# Substitutions in a nanobody against a bacteriocin immunity protein

The target was a bacteriocin immunity protein from Candidatus Roizmanbacteria, or possibly one domain of it.

Target sequence: MSYLNNSKLIVGNVAMDLQRAASELYTNNDKLALVFLNHATKAINRSTDKELLKIYKKNIVKNLSYSNNEERIKISDKINTLSNILLTGLI

Starting nanobody, numbered sequentially along the chain: QVQLQESGGGLVQAGGSLRLSCTASGRTSSIIIMGWFRQAPGKDREFVAAIEWEDGSSDNAGSVKGRFTISRDNAKNTVYLQMNSLKPEDTAVYYCAAYAYGPYNPFGISTYWGQGTQVTVSS

Computed backbone of the complex, before any changes:
Amino acid sequence: MSYLNNSKLIVGNVAMDLQRAASELYTNNDKLALVFLNHATKAINRSTDKELLKIYKKNIVKNLSYSNNEERIKISDKINTLSNILLTGLI
Amino acid sequence: QVQLQESGGGLVQAGGSLRLSCTASGRTSSIIIMGWFRQAPGKDREFVAAIEWEDGSSDNAGSVKGRFTISRDNAKNTVYLQMNSLKPEDTAVYYCAAYAYGPYNPFGISTYWGQGTQVTVSS
Repeated sequence: MSYLNNSKLIVGNVAMDLQRAASELYTNNDKLALVFLNHATKAINRSTDKELLKIYKKNIVKNLSYSNNEERIKISDKINTLSNILLTGLI
Repeated sequence: QVQLQESGGGLVQAGGSLRLSCTASGRTSSIIIMGWFRQAPGKDREFVAAIEWEDGSSDNAGSVKGRFTISRDNAKNTVYLQMNSLKPEDTAVYYCAAYAYGPYNPFGISTYWGQGTQVTVSS
């Protein structure tokens, strides 16, 4: 049985993509992190939920540019925070 | 469950080329991304390349950019890694990876690994 309806399934998938992107960035797999980020953004752009799209576009990191490990970890944390916000909305 | 079978590894002289293949079977409709990792003796497994299954968008690790190309054939459930201008530093076991949504989202992305194929680049 599906645990979530179709619209919640899209948000759940996006949240999982973001969580994985954050994890990969945290461990220096920047290119793989970018693959998951791009996958998430494509999926959310197919959503008809305008408020969700607005929250996502406002909060999603624009690129993975950083000059040191501290900045990298902060970017990873921002991505994971957005994932957590989306997952909180599914309950 | 997804099963992955790699092939195409072997011994090659520096400057040579190899093409690796990885065929997925089982619950392949849930796959969203496939990729390649490698592990040299005494080192951690490292990312090489990945491709989005639906549209073929791809990215490579910086160390292989311009030399390695990932591609896919959706009809055959297969990804390829074309490795050109091989160097001794590319010697490693190469692992295929598949990333799939689980049957109960949001319970995460499952990662499936092949058993690996050896690539040895002699000088």

All structures and binding outcomes described here were computed rather than measured.

## Trial 1: Asn105Tyr, Gly108Asp and Ile109Phe

Changing asparagine 105 to tyrosine, glycine 108 to aspartate and isoleucine 109 to phenylalanine was expected to hurt greatly. These CDR3 residues had lain against the target: Asn105 on Gly12, Gly108 grazing Met16, and Ile109 on Met16, Arg20 and Phe36. The variant could not be placed reliably. All three replacements were larger, so crowding was plausible, though none could be blamed individually.

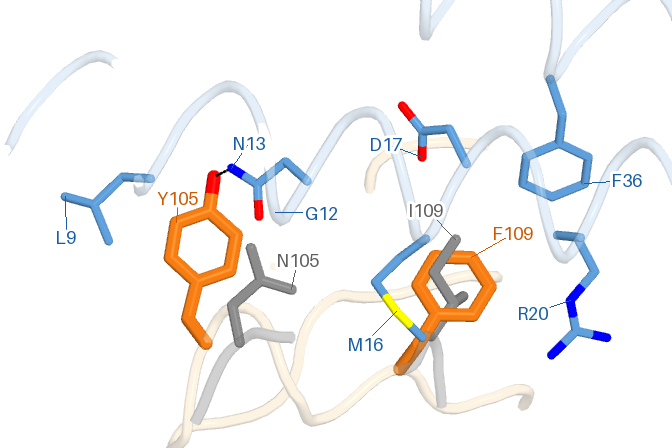
Asn105Tyr and Ile109Phe near target Gly12, Met16, Arg20 and Phe36, with old side chains gray, new ones orange and target residues blue. Only one of the repeated predictions is pictured each time, with dashes for its possible hydrogen bonds; the text counts only contacts that most of the models share.

## Trial 2: Ile32Ser

Predicted affinity fell sharply when isoleucine 32 was changed to serine. This CDR1 isoleucine had rested against the target's His39, whereas the variant had no dependable binding position. Serine was probably too short to cover the histidine ring.

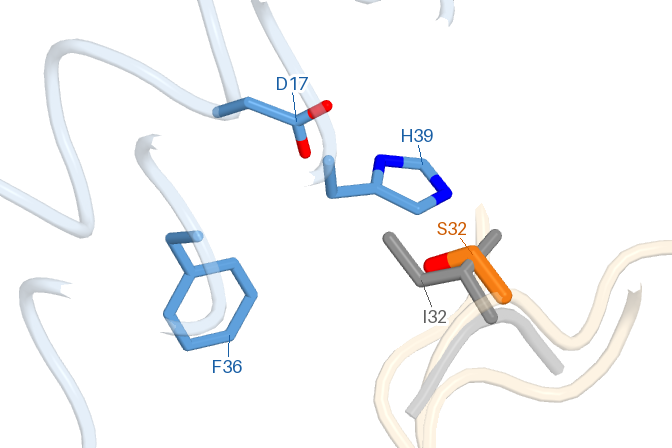
Ile32Ser with target Asp17, Phe36 and His39.

## Trial 3: Tyr99Leu

The substitution of tyrosine 99 to leucine was expected to give a much weaker binder. From CDR3, the tyrosine had lain against target Arg20 and Phe36, and without it no convincing complex emerged. An aromatic ring can pair with both a guanidinium group and another ring, which leucine presumably could not match.

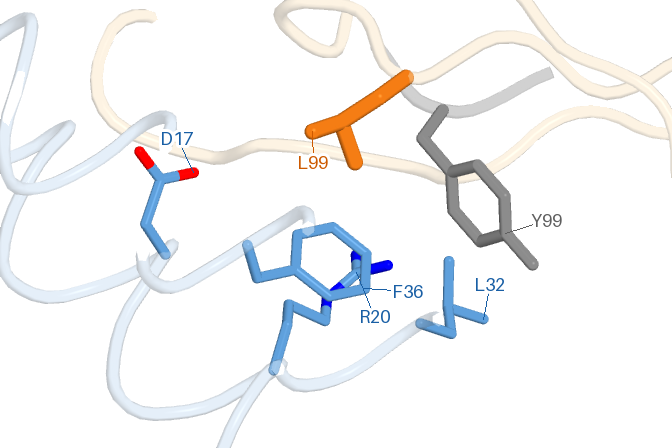
Tyr99Leu with target Arg20, Leu32 and Phe36.

## Trial 4: Ile32Glu and Ala100Gly

Together, isoleucine 32 to glutamate and alanine 100 to glycine were expected to help. Glu32 kept the contact with target His39 and added a hydrogen bond to it, while the nanobody's Glu52 gained packing against target Lys42. Position 100, in CDR3, made no lasting contact before or after. Glutamate's reach and polar tip seemed suited to the histidine, but glycine's backbone freedom might also have contributed. Both substitutions were carried forward.

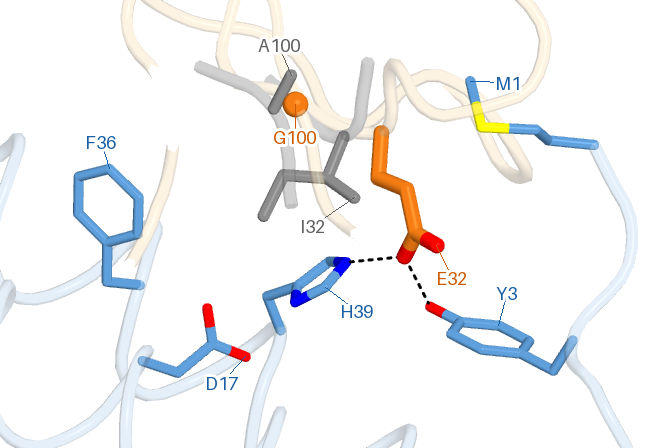
Ile32Glu and Ala100Gly with target Asp17, Phe36 and His39.

## Trial 5: Ser57Arg, Asp59Trp and Tyr101Arg

With serine 57 changed to arginine, aspartate 59 to tryptophan and tyrosine 101 to arginine, predicted affinity fell far below that of the best design so far. In CDR2, Ser57 had hydrogen-bonded to target Lys42 and Asp59 had formed a salt bridge with Lys31. In CDR3, Tyr101 had touched target Asn13, Asp17 and His39, hydrogen-bonding to Asp17. The variant's placement was uncertain. Removing an acid and adding two positive charges probably suited this basic surface poorly.

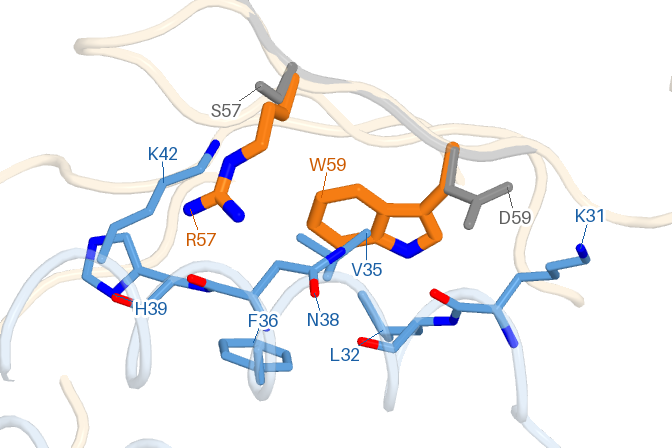
Asp59Trp and Ser57Arg near target Lys31, Val35 and Lys42, with the variant superimposed on the earlier design's pose.

## Trial 6: Ile33Leu

Changing isoleucine 33 to leucine was expected to hurt severely. The CDR1 isoleucine had nestled against target Val35, Phe36 and His39, but the leucine variant yielded no trustworthy complex. Since the two side chains differ in branching rather than size, this patch appeared to demand a particular shape.

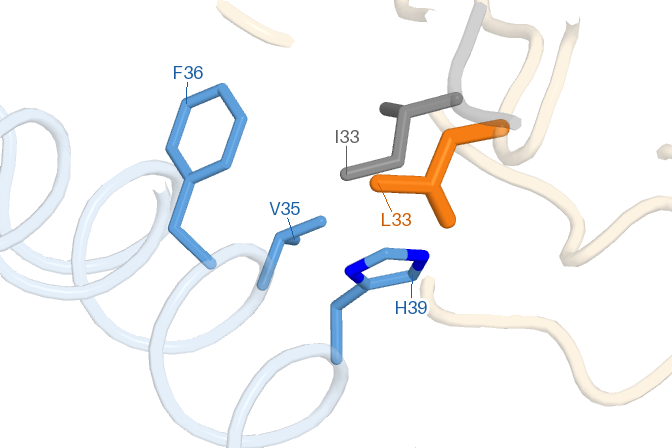
Ile33Leu with target Val35, Phe36 and His39.

## Trial 7: Glu54Asp

Shortening glutamate 54 to aspartate was expected to make a weaker binder. The CDR2 glutamate had no persistent partner, and the aspartate only brushed target Arg46. These contacts did not explain the decline.

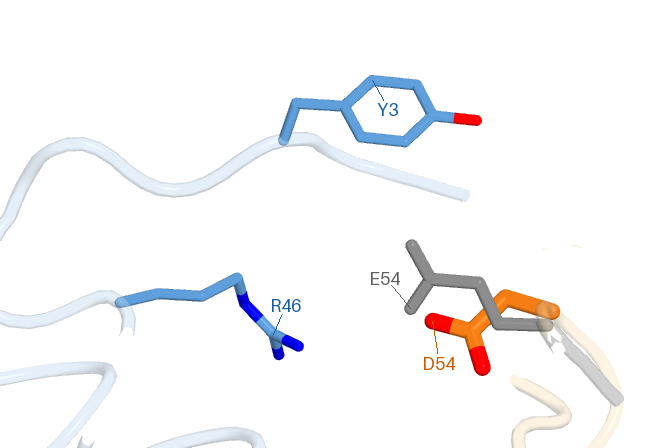
Glu54Asp with target Tyr3 and Arg46.

## Trial 8: Glu32Tyr and Glu52Asp

Predicted affinity fell steeply on changing glutamate 32 to tyrosine and glutamate 52 to aspartate. Both glutamates had touched target His39, with Glu32 hydrogen-bonding to it and Glu52, in CDR2, also forming a salt bridge with Lys42. No reliable arrangement was found for the variant. The ring might have been too bulky, the aspartate too short, or both.

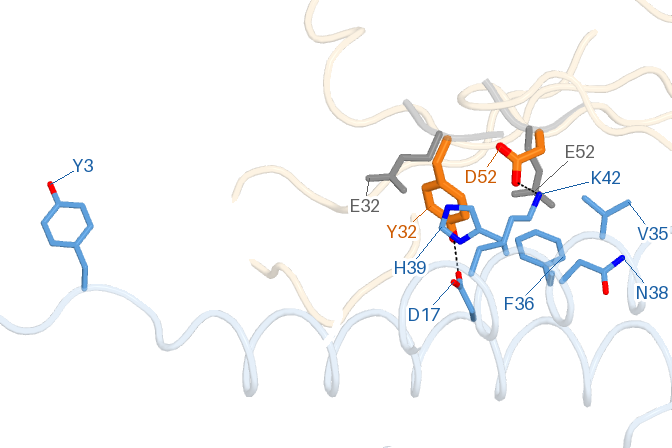
Glu32Tyr and Glu52Asp with target Phe36, His39 and Lys42.

## Trial 9: Ser57Gln, Pro103Phe and Gly108Ser

A much weaker binder was expected from serine 57 to glutamine, proline 103 to phenylalanine and glycine 108 to serine. Ser57 had hydrogen-bonded to target Lys42, while in CDR3 Pro103 had leaned on target Leu9 and Gly108 had skimmed Met16. How the variant would bind was unresolved. Replacing a proline and a glycine could have reshaped the loop, although the three effects were inseparable.

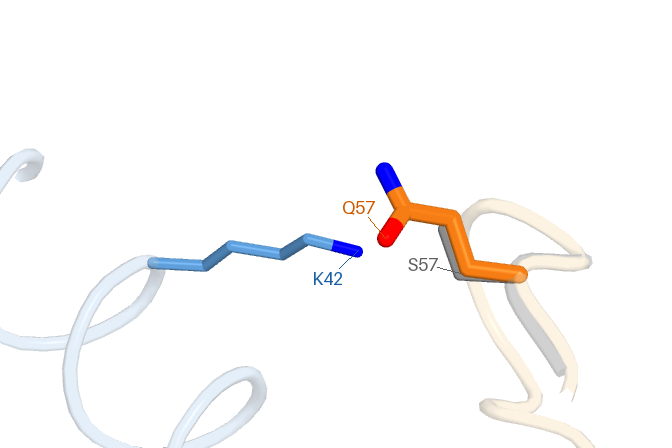
Ser57Gln beside target Lys42, with the variant overlaid on the earlier design's pose.

## Trial 10: Ile33Ser

The substitution of isoleucine 33 to serine was expected to hurt badly. The isoleucine's packing against target Val35, Phe36 and His39 gave way to an uncertain complex. A small polar group would leave that patch poorly covered. Taken with the leucine result, this suggested that both nonpolar bulk and shape mattered.

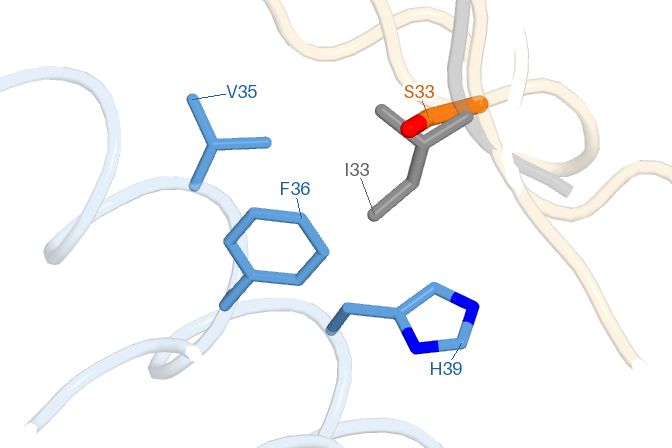
Ile33Ser near target Val35, Phe36 and His39, with the variant set on the earlier design's pose.

## Trial 11: Ile109Pro

Predicted affinity rose when isoleucine 109 was changed to proline. Ile109 had touched target Met16, Arg20 and Phe36, with a backbone hydrogen bond to Arg20, and proline kept only the Met16 contact. The nanobody's Thr111 also lost its hydrogen bond to Arg20. In exchange, the Gly100 backbone bonded to that arginine, Tyr101 met target Met16, and Pro106 reached target Leu87. Proline restricts the backbone, so it may have settled CDR3 into a better fit. It joined the best design so far.

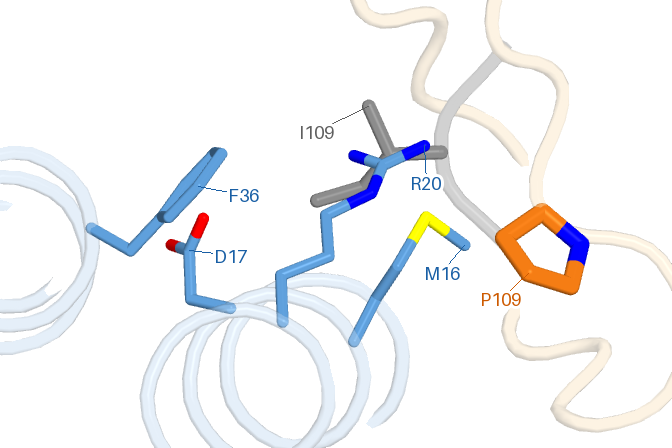
Ile109Pro with target Met16, Arg20 and Phe36.

## Trial 12: Glu32Thr, Asn105Leu and Pro106Ser

Changing glutamate 32 to threonine, asparagine 105 to leucine and proline 106 to serine was expected to produce a far weaker binder. Thr32 still touched target His39 but lacked the hydrogen bond. Position 105 traded a glancing contact with target Met16 for packing on Leu9, and position 106 lost target Leu87. The nanobody's Tyr101 also let go of target Met16 and Asp17. A new salt bridge from Glu54 to target Arg46 and a hydrogen bond from Ser110 to target Arg20 apparently could not compensate.

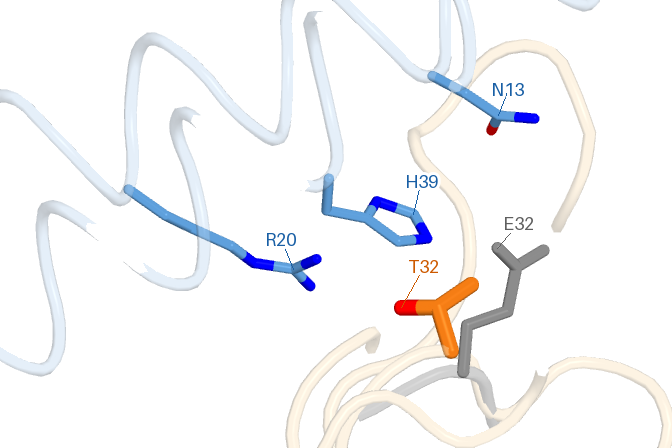
Glu32Thr with target Asn13, Arg20 and His39.

## Trial 13: Thr111Val

Converting threonine 111 to valine was expected to hurt considerably. By then this CDR3 threonine made only marginal contact with target Arg20, yet the variant could not be positioned with confidence. That contact did not account for so large an effect. The lost hydroxyl might have supported the loop itself.

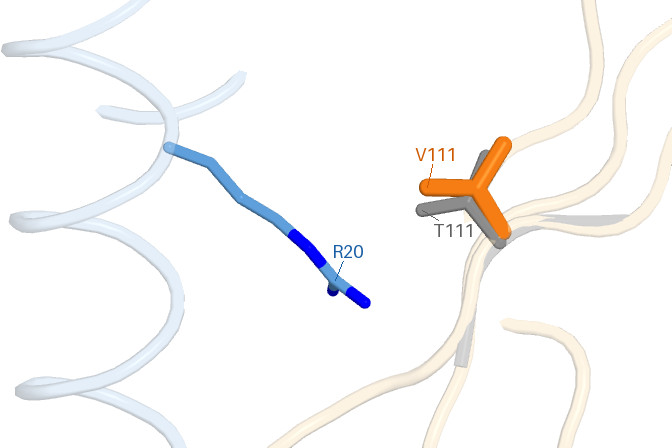
Thr111Val beside target Arg20, with the variant superimposed on the earlier design's pose.

## Trial 14: Glu52Arg

Changing glutamate 52 to arginine made predicted affinity fall drastically. Glu52 had lain against target His39 and formed a salt bridge with Lys42, and no credible complex remained without it. The charge reversal probably turned attraction to the lysine into repulsion.

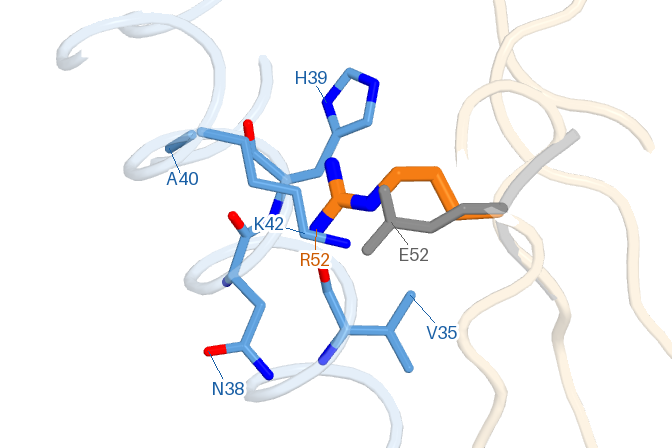
Glu52Arg near target His39 and Lys42, with the variant overlaid on the earlier design's pose.

## Trial 15: Trp53Leu, Asp59Glu and Phe107Tyr

A stronger binder was expected from tryptophan 53 to leucine, aspartate 59 to glutamate and phenylalanine 107 to tyrosine. In the best design so far, Asp59 had merely touched target Lys31. The longer Glu59 formed a salt bridge with it and also reached Val35. Positions 53 in CDR2 and 107 in CDR3 made no sustained contact in either form, while Tyr101 lost target Met16 and Pro106 lost target Leu87. Glutamate's reach offered the most visible explanation, but it was not tested alone. All three substitutions were kept.

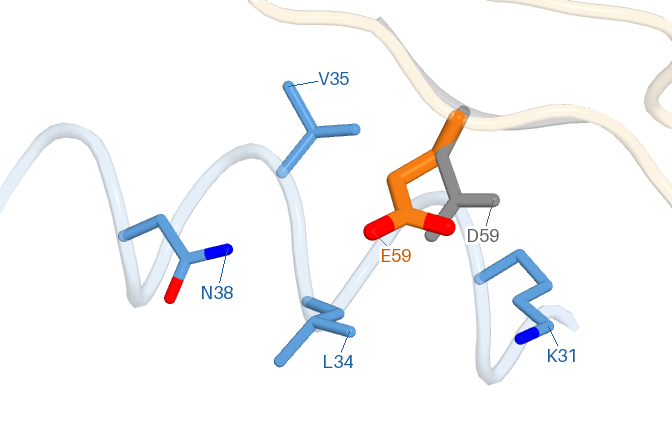
Asp59Glu with target Lys31, Leu34 and Val35.

## Trial 16: Glu52Ser, Glu59Leu and Tyr101Ser

Changing glutamate 52 to serine, glutamate 59 to leucine and tyrosine 101 to serine was expected to hurt heavily. The glutamates had formed salt bridges with target Lys42 and Lys31, respectively. Tyr101 had touched target Asn13, Asp17 and His39 and hydrogen-bonded to Asp17 and Arg20. The variant lacked a well-defined binding position, probably because several anchors were removed at once.

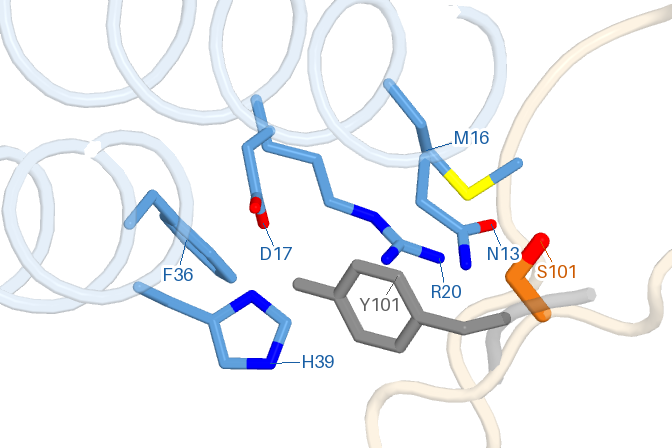
Tyr101Ser near target Asn13, Asp17, Arg20 and His39, with the variant set on the earlier design's pose.

## The resulting design and the target's preferences

The best design overall came from trial 15 and carried Glu32, Leu53, Glu59, Gly100, Tyr107 and Pro109. It was expected to be a much stronger binder than the starting nanobody, and its interface was modelled with confidence.

Final sequence: QVQLQESGGGLVQAGGSLRLSCTASGRTSSIEIMGWFRQAPGKDREFVAAIELEDGSSENAGSVKGRFTISRDNAKNTVYLQMNSLKPEDTAVYYCAAYGYGPYNPYGPSTYWGQGTQVTVSS

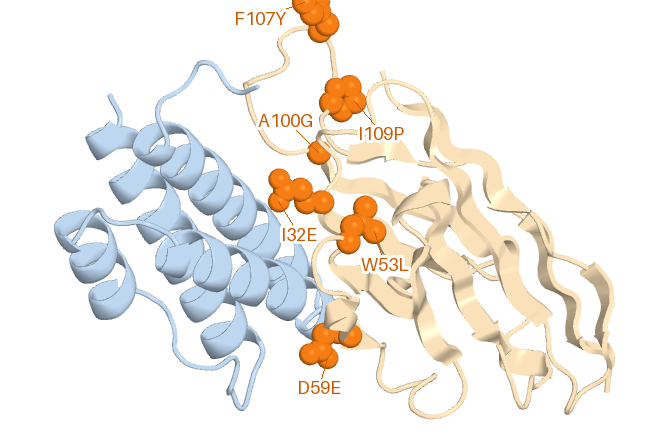
The final complex, with the target pale blue, the nanobody pale orange and side chains that differ from the start shown as orange spheres.

The predictions favored close nonpolar packing on the target's helical surface. The nanobody's Ile33 covered target Val35, Phe36 and His39, Ala50 touched Val35, and framework Phe37 and Phe47 met Leu32. Around this core, they favored acids and hydrogen-bonding groups: Glu32 for target His39, Glu59 for Lys31, and Glu52, Asp55 and Ser57 for Lys42.

In CDR3, they favored Tyr99 against target Arg20 and Phe36, Tyr101 bonding to target Asp17 and Arg20, and proline at 109. The backbone contributed too, with Gly100 and Ser110 bonding to target Arg20 and Gly102 to Asn13.

The single substitutions that the predictions disfavored were serine at 32, leucine or serine at 33, arginine at 52, aspartate at 54, leucine at 99 and valine at 111. Larger residues at 57 and 108 and the loss of Tyr101 also fared poorly, though they were tried only in combinations.